Interviewer: How does a small helical protein grip a surface where greasy side chains sit among acids and arginines? That is the problem posed by this site on an antitoxin Xre/MbcA/ParS-like toxin-binding domain-containing protein from Micrococcaceae.

The target sequence is: MEQLQEANAEEPALSATTVFASLAELRDAPGYSPKAIAERLINSLGSDAAAPLLGVSAGLLDRWASGQDAPNADGRLQLADLDALVGHLHSAFTPAQAMIWMCSPNVQLGSRPIDVYRTQGSAPVIGAIRAHVREDIAQSEGPDVSG

The starting minibinder is: SETRREYLRRLGRQLLRILRAYPERFDQDITEEEFLEIVDEIAEEYSSEEVEEMFFSVLAFVRSQ

Predicted structure:
Amino acid sequence: MEQLQEANAEEPALSATTVFASLAELRDAPGYSPKAIAERLINSLGSDAAAPLLGVSAGLLDRWASGQDAPNADGRLQLADLDALVGHLHSAFTPAQAMIWMCSPNVQLGSRPIDVYRTQGSAPVIGAIRAHVREDIAQSEGPDVSG
Amino acid sequence: SETRREYLRRLGRQLLRILRAYPERFDQDITEEEFLEIVDEIAEEYSSEEVEEMFFSVLAFVRSQ
């Protein structure tokens, strides 16, 4: 008796509402910390490399990292976007390899990843990193434990 | 001289751009217009500071493995 296979075509308009409702239940999840992100980005890239990607001076970034200043909502979103990129880079590359990869023309992106990041943000660049990681997994397939 | 609604929609647009980097955690079917309509609805019930905190809670969730 399979009576639940009929699809209802009325779900798409409410998916984001469902996401926000679910996230209200996750209020206790660990919060985003702009100070910790700023510290991490300085440690990973240095203030001189990170600050232009954030659209701020190195001095302001240093004050965010020390807690002497707090970013507004725009700054918090920029920190999160760059942190997402750096996190994916470091999961796939050493820091030196990440720098080379970001500055080298990329066939999937059609230009250097750093130039794509500057104009389009982290999402397309993270997509290219994920494609690189999947190619590595496919080449050196280890034991598949998902079974 | 940006209005409150323009401000929250601009932040929402930026948030959505980030969320699209996390397809395993965030439904990719929603359009930008649909997402911003939900932002407008939330903005009628909550203060700007509360809406911003909801945005950052969503962001923290998708970034937590």

Designer: It has to cover the nonpolar patches while accommodating the charges. Its first helix lies against the target's Asp74 and Leu77, its second against Phe20, and its third runs past Leu26, Tyr32 and Arg76. All structures and binding outcomes here are computed, not measured.

Interviewer: Take L11F+F56I. The binder's Leu11 touches the target's Ala73, Asp74 and Leu77, and its Phe56 touches the target's Tyr32, Ala73, Arg76 and Leu77. How well is this candidate predicted to bind?

Designer: Probably far less well than before. No reliable bound arrangement emerges. Both substitutions reshape side chains facing the same patch, and their effects can't be separated here.

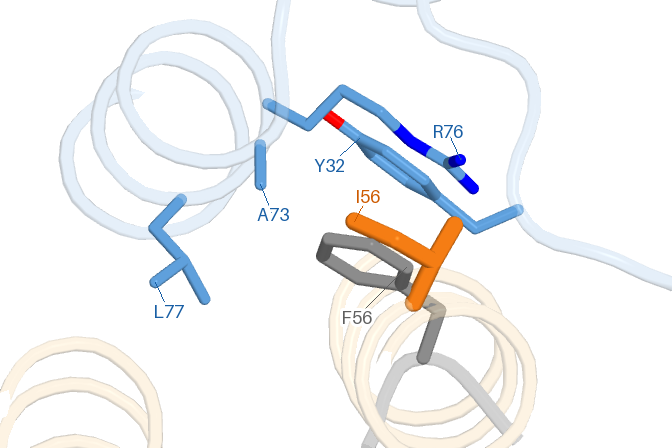
F56I, laid onto the earlier design's pose, near target Tyr32, Ala73, Arg76 and Leu77, with the old side chain gray, the new one orange and target residues blue. The close-ups each come from a single predicted structure, whose polar contacts are dashed; the text counts only contacts that most of the models share.

Interviewer: Sort F56R, which replaces that same ring, into a predicted bin: stronger, weaker or unchanged.

Designer: Much weaker, again without a dependable placement. Arginine would bring a positive charge into a largely nonpolar spot beside the target's Arg76, which is probably unfavorable.

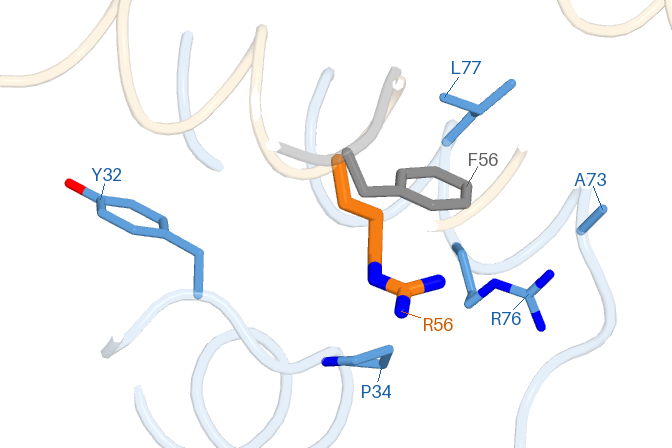
F56R with target Tyr32, Pro34, Ala73, Arg76 and Leu77.

Interviewer: The binder's Phe61, in the third helix, rests on the target's Leu26. Is F61Y likely to strengthen binding?

Designer: Yes, likely, and this becomes the parent sequence. Tyr61 keeps the same contact. Its hydroxyl may suit a partly exposed position, though no new interaction explains the gain.

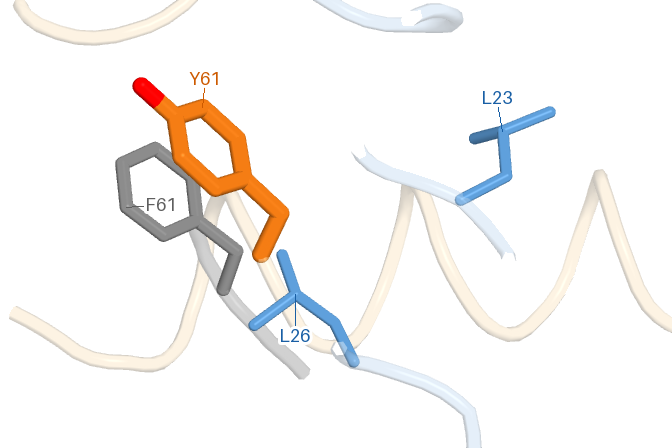
F61Y with target Leu23 and Leu26.

Interviewer: The binder's loop residue Asp27 lies against the target's Ser15. Is D27P bad news for predicted binding?

Designer: Yes, it suffers. Pro27 meets the target's Val19 instead. The binder gains contacts around the target's Leu26 and Arg27, but its Phe55 and Val58 leave the target's Phe20. That trade may be the cost in this sequence.

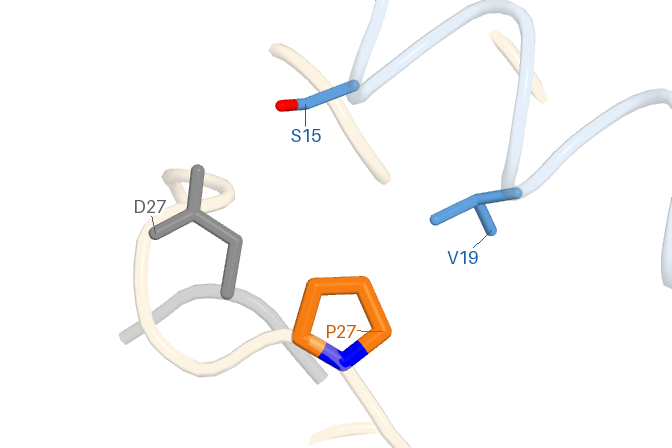
D27P with target Ser15 and Val19.

Interviewer: The binder's Phe55 touches the target's Phe20, and its Phe56 sits among the target's Tyr32, Ala73, Arg76 and Leu77. With F55Y+F56L, would modelled binding suffer?

Designer: Yes, badly. Tyr55 still meets the target's Phe20, while Leu56 retains Tyr32 and Arg76 but loses Ala73 and Leu77. Leucine may fill the space less well than a ring, although the added hydroxyl could also contribute.

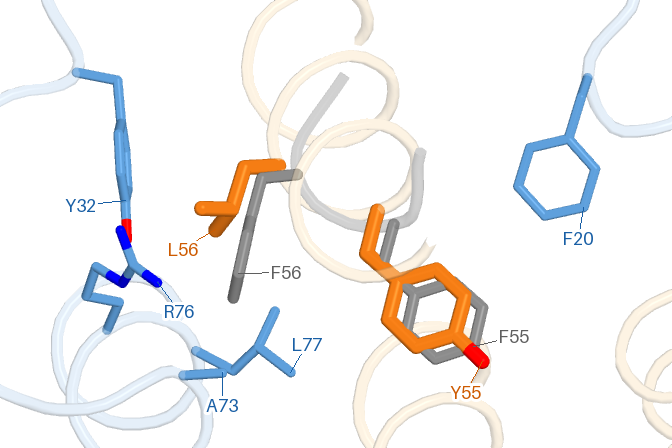
F55Y+F56L with target Phe20, Tyr32, Ala73, Arg76 and Leu77.

Interviewer: Near the binder's C-terminus, Arg63 forms a salt bridge with the target's Asp83, hydrogen-bonds to the backbone of Ala80 and sits close to Arg40. What is the prediction after R63A?

Designer: It probably binds better than before, so R63A joins the parent sequence. Ala63 nestles against the target's Tyr32. Relief from repulsion by the target's Arg40 may outweigh the lost polar bonds: a salt bridge has to be judged along with its neighbors.

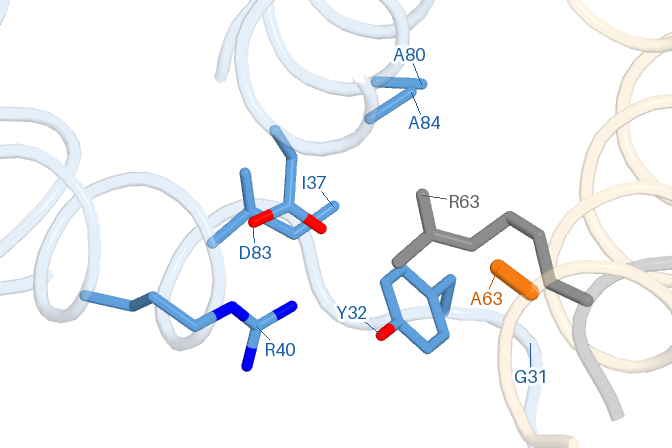
R63A with target Tyr32, Arg40, Ala80 and Asp83 among the surrounding residues.

Interviewer: The binder's Glu53 pairs with the target's Arg76, and its Met54 touches the target's Ala24. Which predicted bin does E53W+M54V fall into?

Designer: Much weaker. Trp53 finds no lasting partner, while Val54 meets the target's Phe20 and Leu23. The binder's Ile18 also loses the target's Leu77. The missing salt bridge is a plausible cause, but either substitution could be responsible.

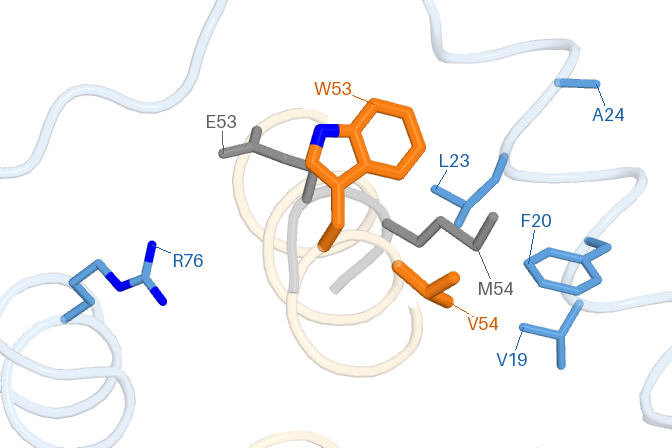
E53W+M54V with target Phe20, Leu23, Ala24 and Arg76.

Interviewer: The binder's first-helix Ile18 contacts the target's Leu77 and Asp81, and its Ala63 contacts the target's Tyr32. Is I18V+A63M likely to strengthen binding?

Designer: No, it probably weakens it. Met63 stays on the target's Tyr32, while Val18 keeps Asp81 and trades Leu77 for Ala80. Valine may be too short, or methionine too bulky.

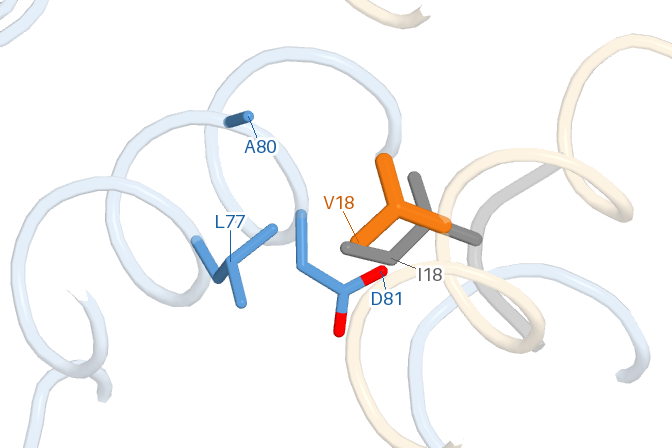
I18V with target Leu77, Ala80 and Asp81.

Interviewer: Consider S1P+L11I+D27G. The binder's Ser1 has no regular partner, its Leu11 now touches the target's Ala73 and Leu77, and its Asp27 grazes the target's Ala13. Bad news in the predictions?

Designer: Yes, binding suffers greatly. Pro1 remains free, Gly27 brushes the target's Leu14, and Ile11 touches Ala73, Asp74 and Leu77. Those contacts don't explain the drop or single out a substitution.

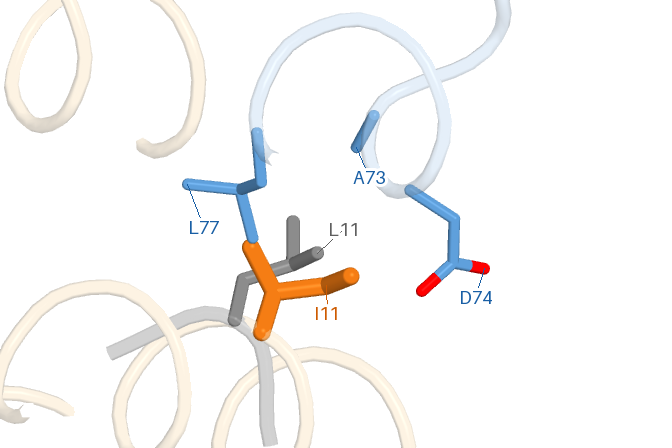
L11I with target Ala73, Asp74 and Leu77.

Interviewer: If L11F alone replaced the leucine facing the target's Ala73 and Leu77, would predicted binding suffer?

Designer: Yes, severely. Phe11 keeps only the target's Leu77, and the binder's Phe56 also loses Ala73. New backbone hydrogen bonds from the binder's loop to the target's Leu14 don't compensate. The ring probably fits this spot poorly and disturbs its neighbor.

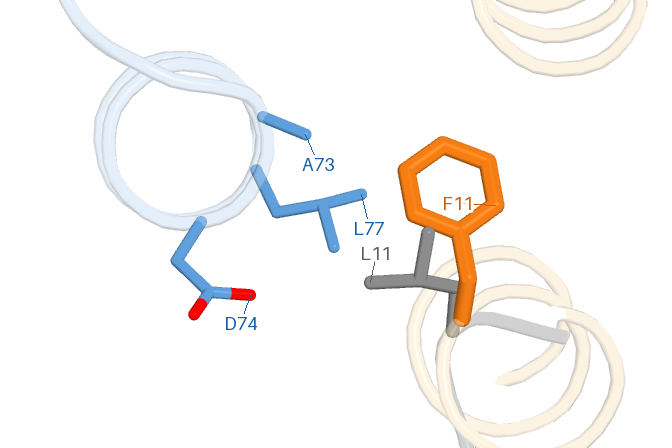
L11F with target Ala73, Asp74 and Leu77.

Interviewer: I18F puts a ring in place of the isoleucine on the target's Leu77 and Asp81. How well should that bind?

Designer: Probably far less well. Phe18 keeps the target's Asp81 but leaves Leu77 for Ala84, which the binder's Tyr22 loses. As with valine, the Leu77 contact disappears, suggesting that isoleucine's shape matters more than bulk.

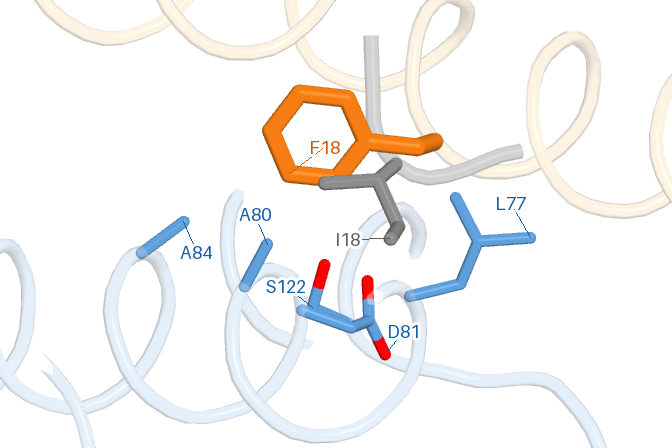
I18F with target Leu77, Ala80, Asp81, Ala84 and Ser122.

Interviewer: Sort L11I by itself, again replacing the leucine on the target's Ala73 and Leu77. Predicted stronger, weaker or unchanged?

Designer: Much weaker. Ile11 holds the target's Leu77 but misses Ala73. Isoleucine is leucine's size, yet branches nearer the backbone, which may spoil the fit within a helix. This substitution could account for the drop with S1P+L11I+D27G.

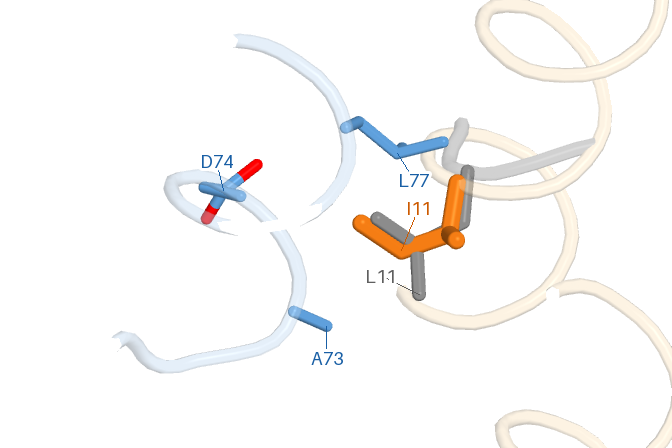
L11I with target Ala73, Asp74 and Leu77.

Interviewer: The binder's Ile18 meets the target's Leu77 and Asp81, and its Phe56 now meets the target's Ala73, Arg76 and Leu77. Is I18V+F56Q likely to strengthen binding?

Designer: No, it probably weakens it greatly. Val18 touches the target's Ala80 and Asp81, and Gln56 only Arg76, whose salt bridge passes from the binder's Glu53 to Glu52. Both substituted positions let go of the target's Leu77, so lost hydrophobic cover is a likely reason.

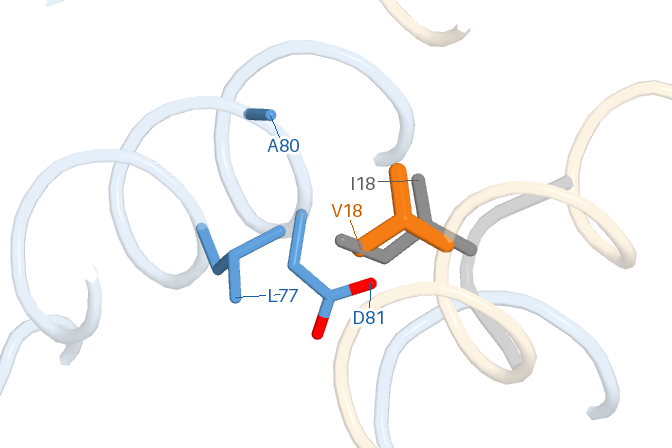
I18V with target Leu77, Ala80 and Asp81.

Interviewer: The binder's Glu52, in the third helix, leans on the target's Ala73. Is E52W bad news for modelled binding?

Designer: Yes, very. The complex can't be placed with any certainty, so contacts offer no explanation. Tryptophan may be too large there, and it removes an acid near the target's Arg76.

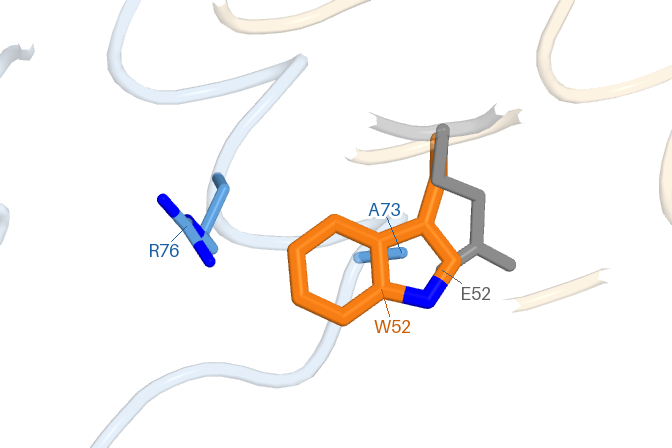
E52W with target Ala73 and Arg76.

Interviewer: The binder's first-helix Arg20 just brushes the target's Ala123, and its Asp27 grazes the target's Ala13. With R20A+D27P, would predicted binding suffer?

Designer: No, it would improve, and both substitutions enter the parent sequence. Ala20 lightly touches the target's Ala123 and Arg130, and Pro27 has no steady partner. Elsewhere, the binder's Ile42 reaches the target's Leu23, and its Ser57 hydrogen-bonds to the backbone of the target's Leu26. Removing a positive charge near the target's Arg130 may help. But D27P alone was unfavorable in an earlier parent, so I can't separate R20A from the changed context.

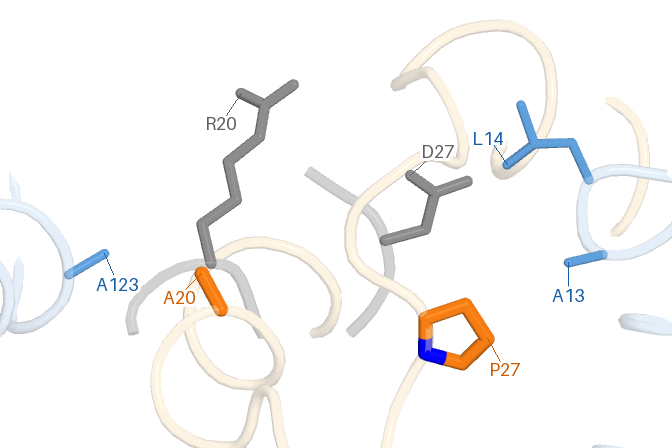
R20A+D27P with target Ala13, Leu14 and Ala123.

Interviewer: Now Q14R+R25Y+I42L. The binder's first-helix Gln14 touches the target's Leu77, its loop residue Arg25 has no stable contact, and its second-helix Ile42 rests on the target's Phe20 and Leu23. How well is this predicted to bind?

Designer: Probably better than before, and it becomes the parent sequence. Arg14 keeps the target's Leu77, forms a salt bridge with Asp74, and hydrogen-bonds to that residue's backbone and to Gln78. Tyr25 and Leu42 make no lasting contact. The binder shifts, its Phe56 exchanging the target's Ala73 and Leu77 for Pro34. Arginine's long stem and charged tip suit a leucine flanked by polar groups, though its contribution isn't isolated.

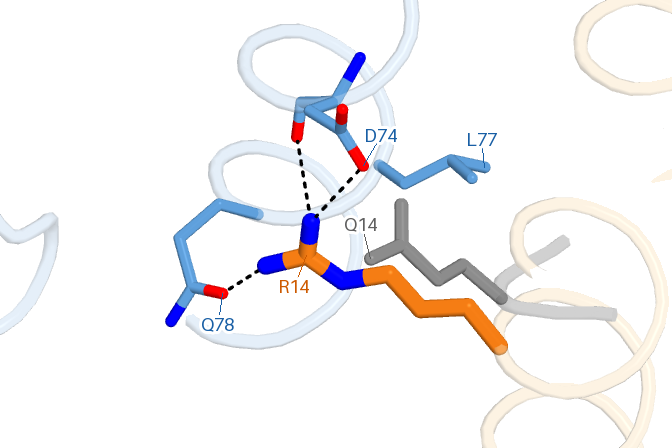
Q14R with target Asp74, Leu77 and Gln78.

Interviewer: The binder's Glu53 is paired with the target's Arg76. Into which predicted bin does E53R go?

Designer: Weaker. Arg53 has no consistent contact, and the binder's Phe56 slips from the target's Pro34 back to Ala73 and Leu77. Like tryptophan, arginine forfeits the salt bridge, which suggests an acid belongs here.

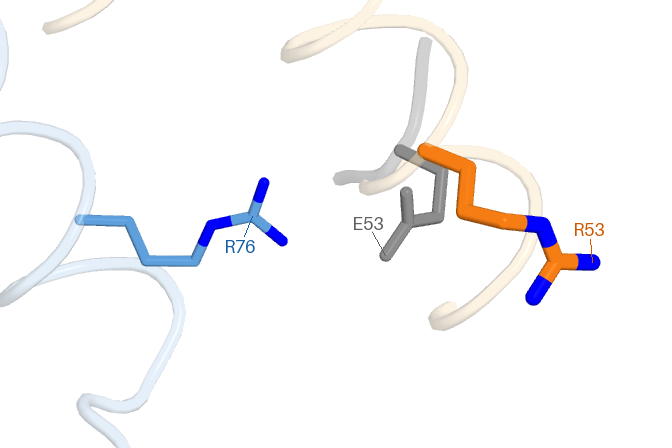
E53R with target Arg76.

Interviewer: The binder's loop residue Phe26 has no persistent contact with the target. Is F26Y likely to strengthen binding?

Designer: No, it probably weakens it. Tyr26 finds no partner either, yet the binder's Phe56 trades the target's Tyr32 and Pro34 for Ala73 and Leu77. The effect may be indirect, through the binder's own packing, but the contacts don't establish that.

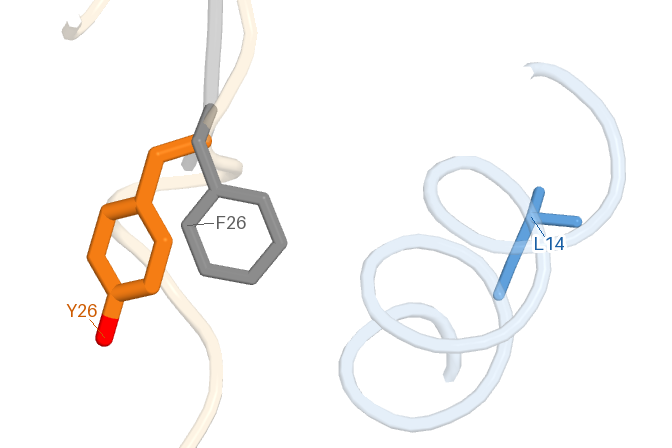
F26Y with target Leu14.

Interviewer: Which design comes out best overall?

Designer: The one carrying Q14R+R20A+R25Y+D27P+I42L+F61Y+R63A. It is predicted to bind far better than the start, with a confidently modelled interface.

Its sequence is: SETRREYLRRLGRRLLRILAAYPEYFPQDITEEEFLEIVDELAEEYSSEEVEEMFFSVLAYVASQ

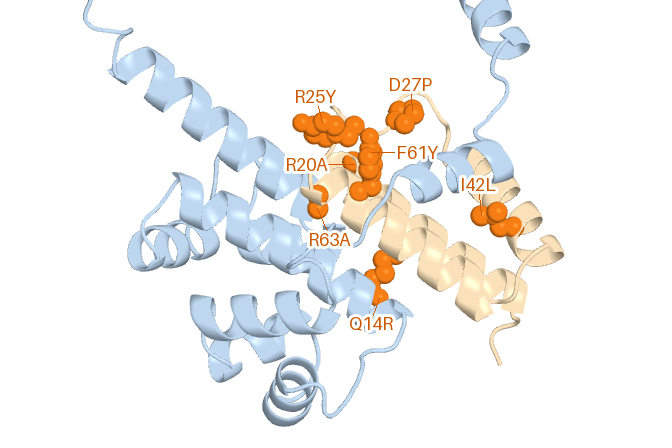
The whole final complex, with the target pale blue, the binder pale orange and side chains that differ from the start as orange spheres.

Interviewer: What does this target want from a binder?

Designer: The predictions favor an interface carried by the first and third helices. On the first, they favor Leu11 and Ile18 covering the target's Leu77, with Arg10 and Arg14 pairing with its Asp74. On the third, they favor an aromatic Phe56 among the target's Tyr32, Pro34, Ile37 and Arg76, an acidic Glu53 opposite that arginine, and Glu52 beside the target's Ala73. Farther along, they favor Tyr61 on the target's Leu26 and a small, neutral Ala63 against its Tyr32.

They disfavor reshaping the binder's Leu11 or Ile18, even with other hydrophobic residues, giving up the ring at 56, and putting tryptophan at 52. Above all, they argue against disturbing that close fit or bringing positive charge toward the target's Arg40 and Arg76.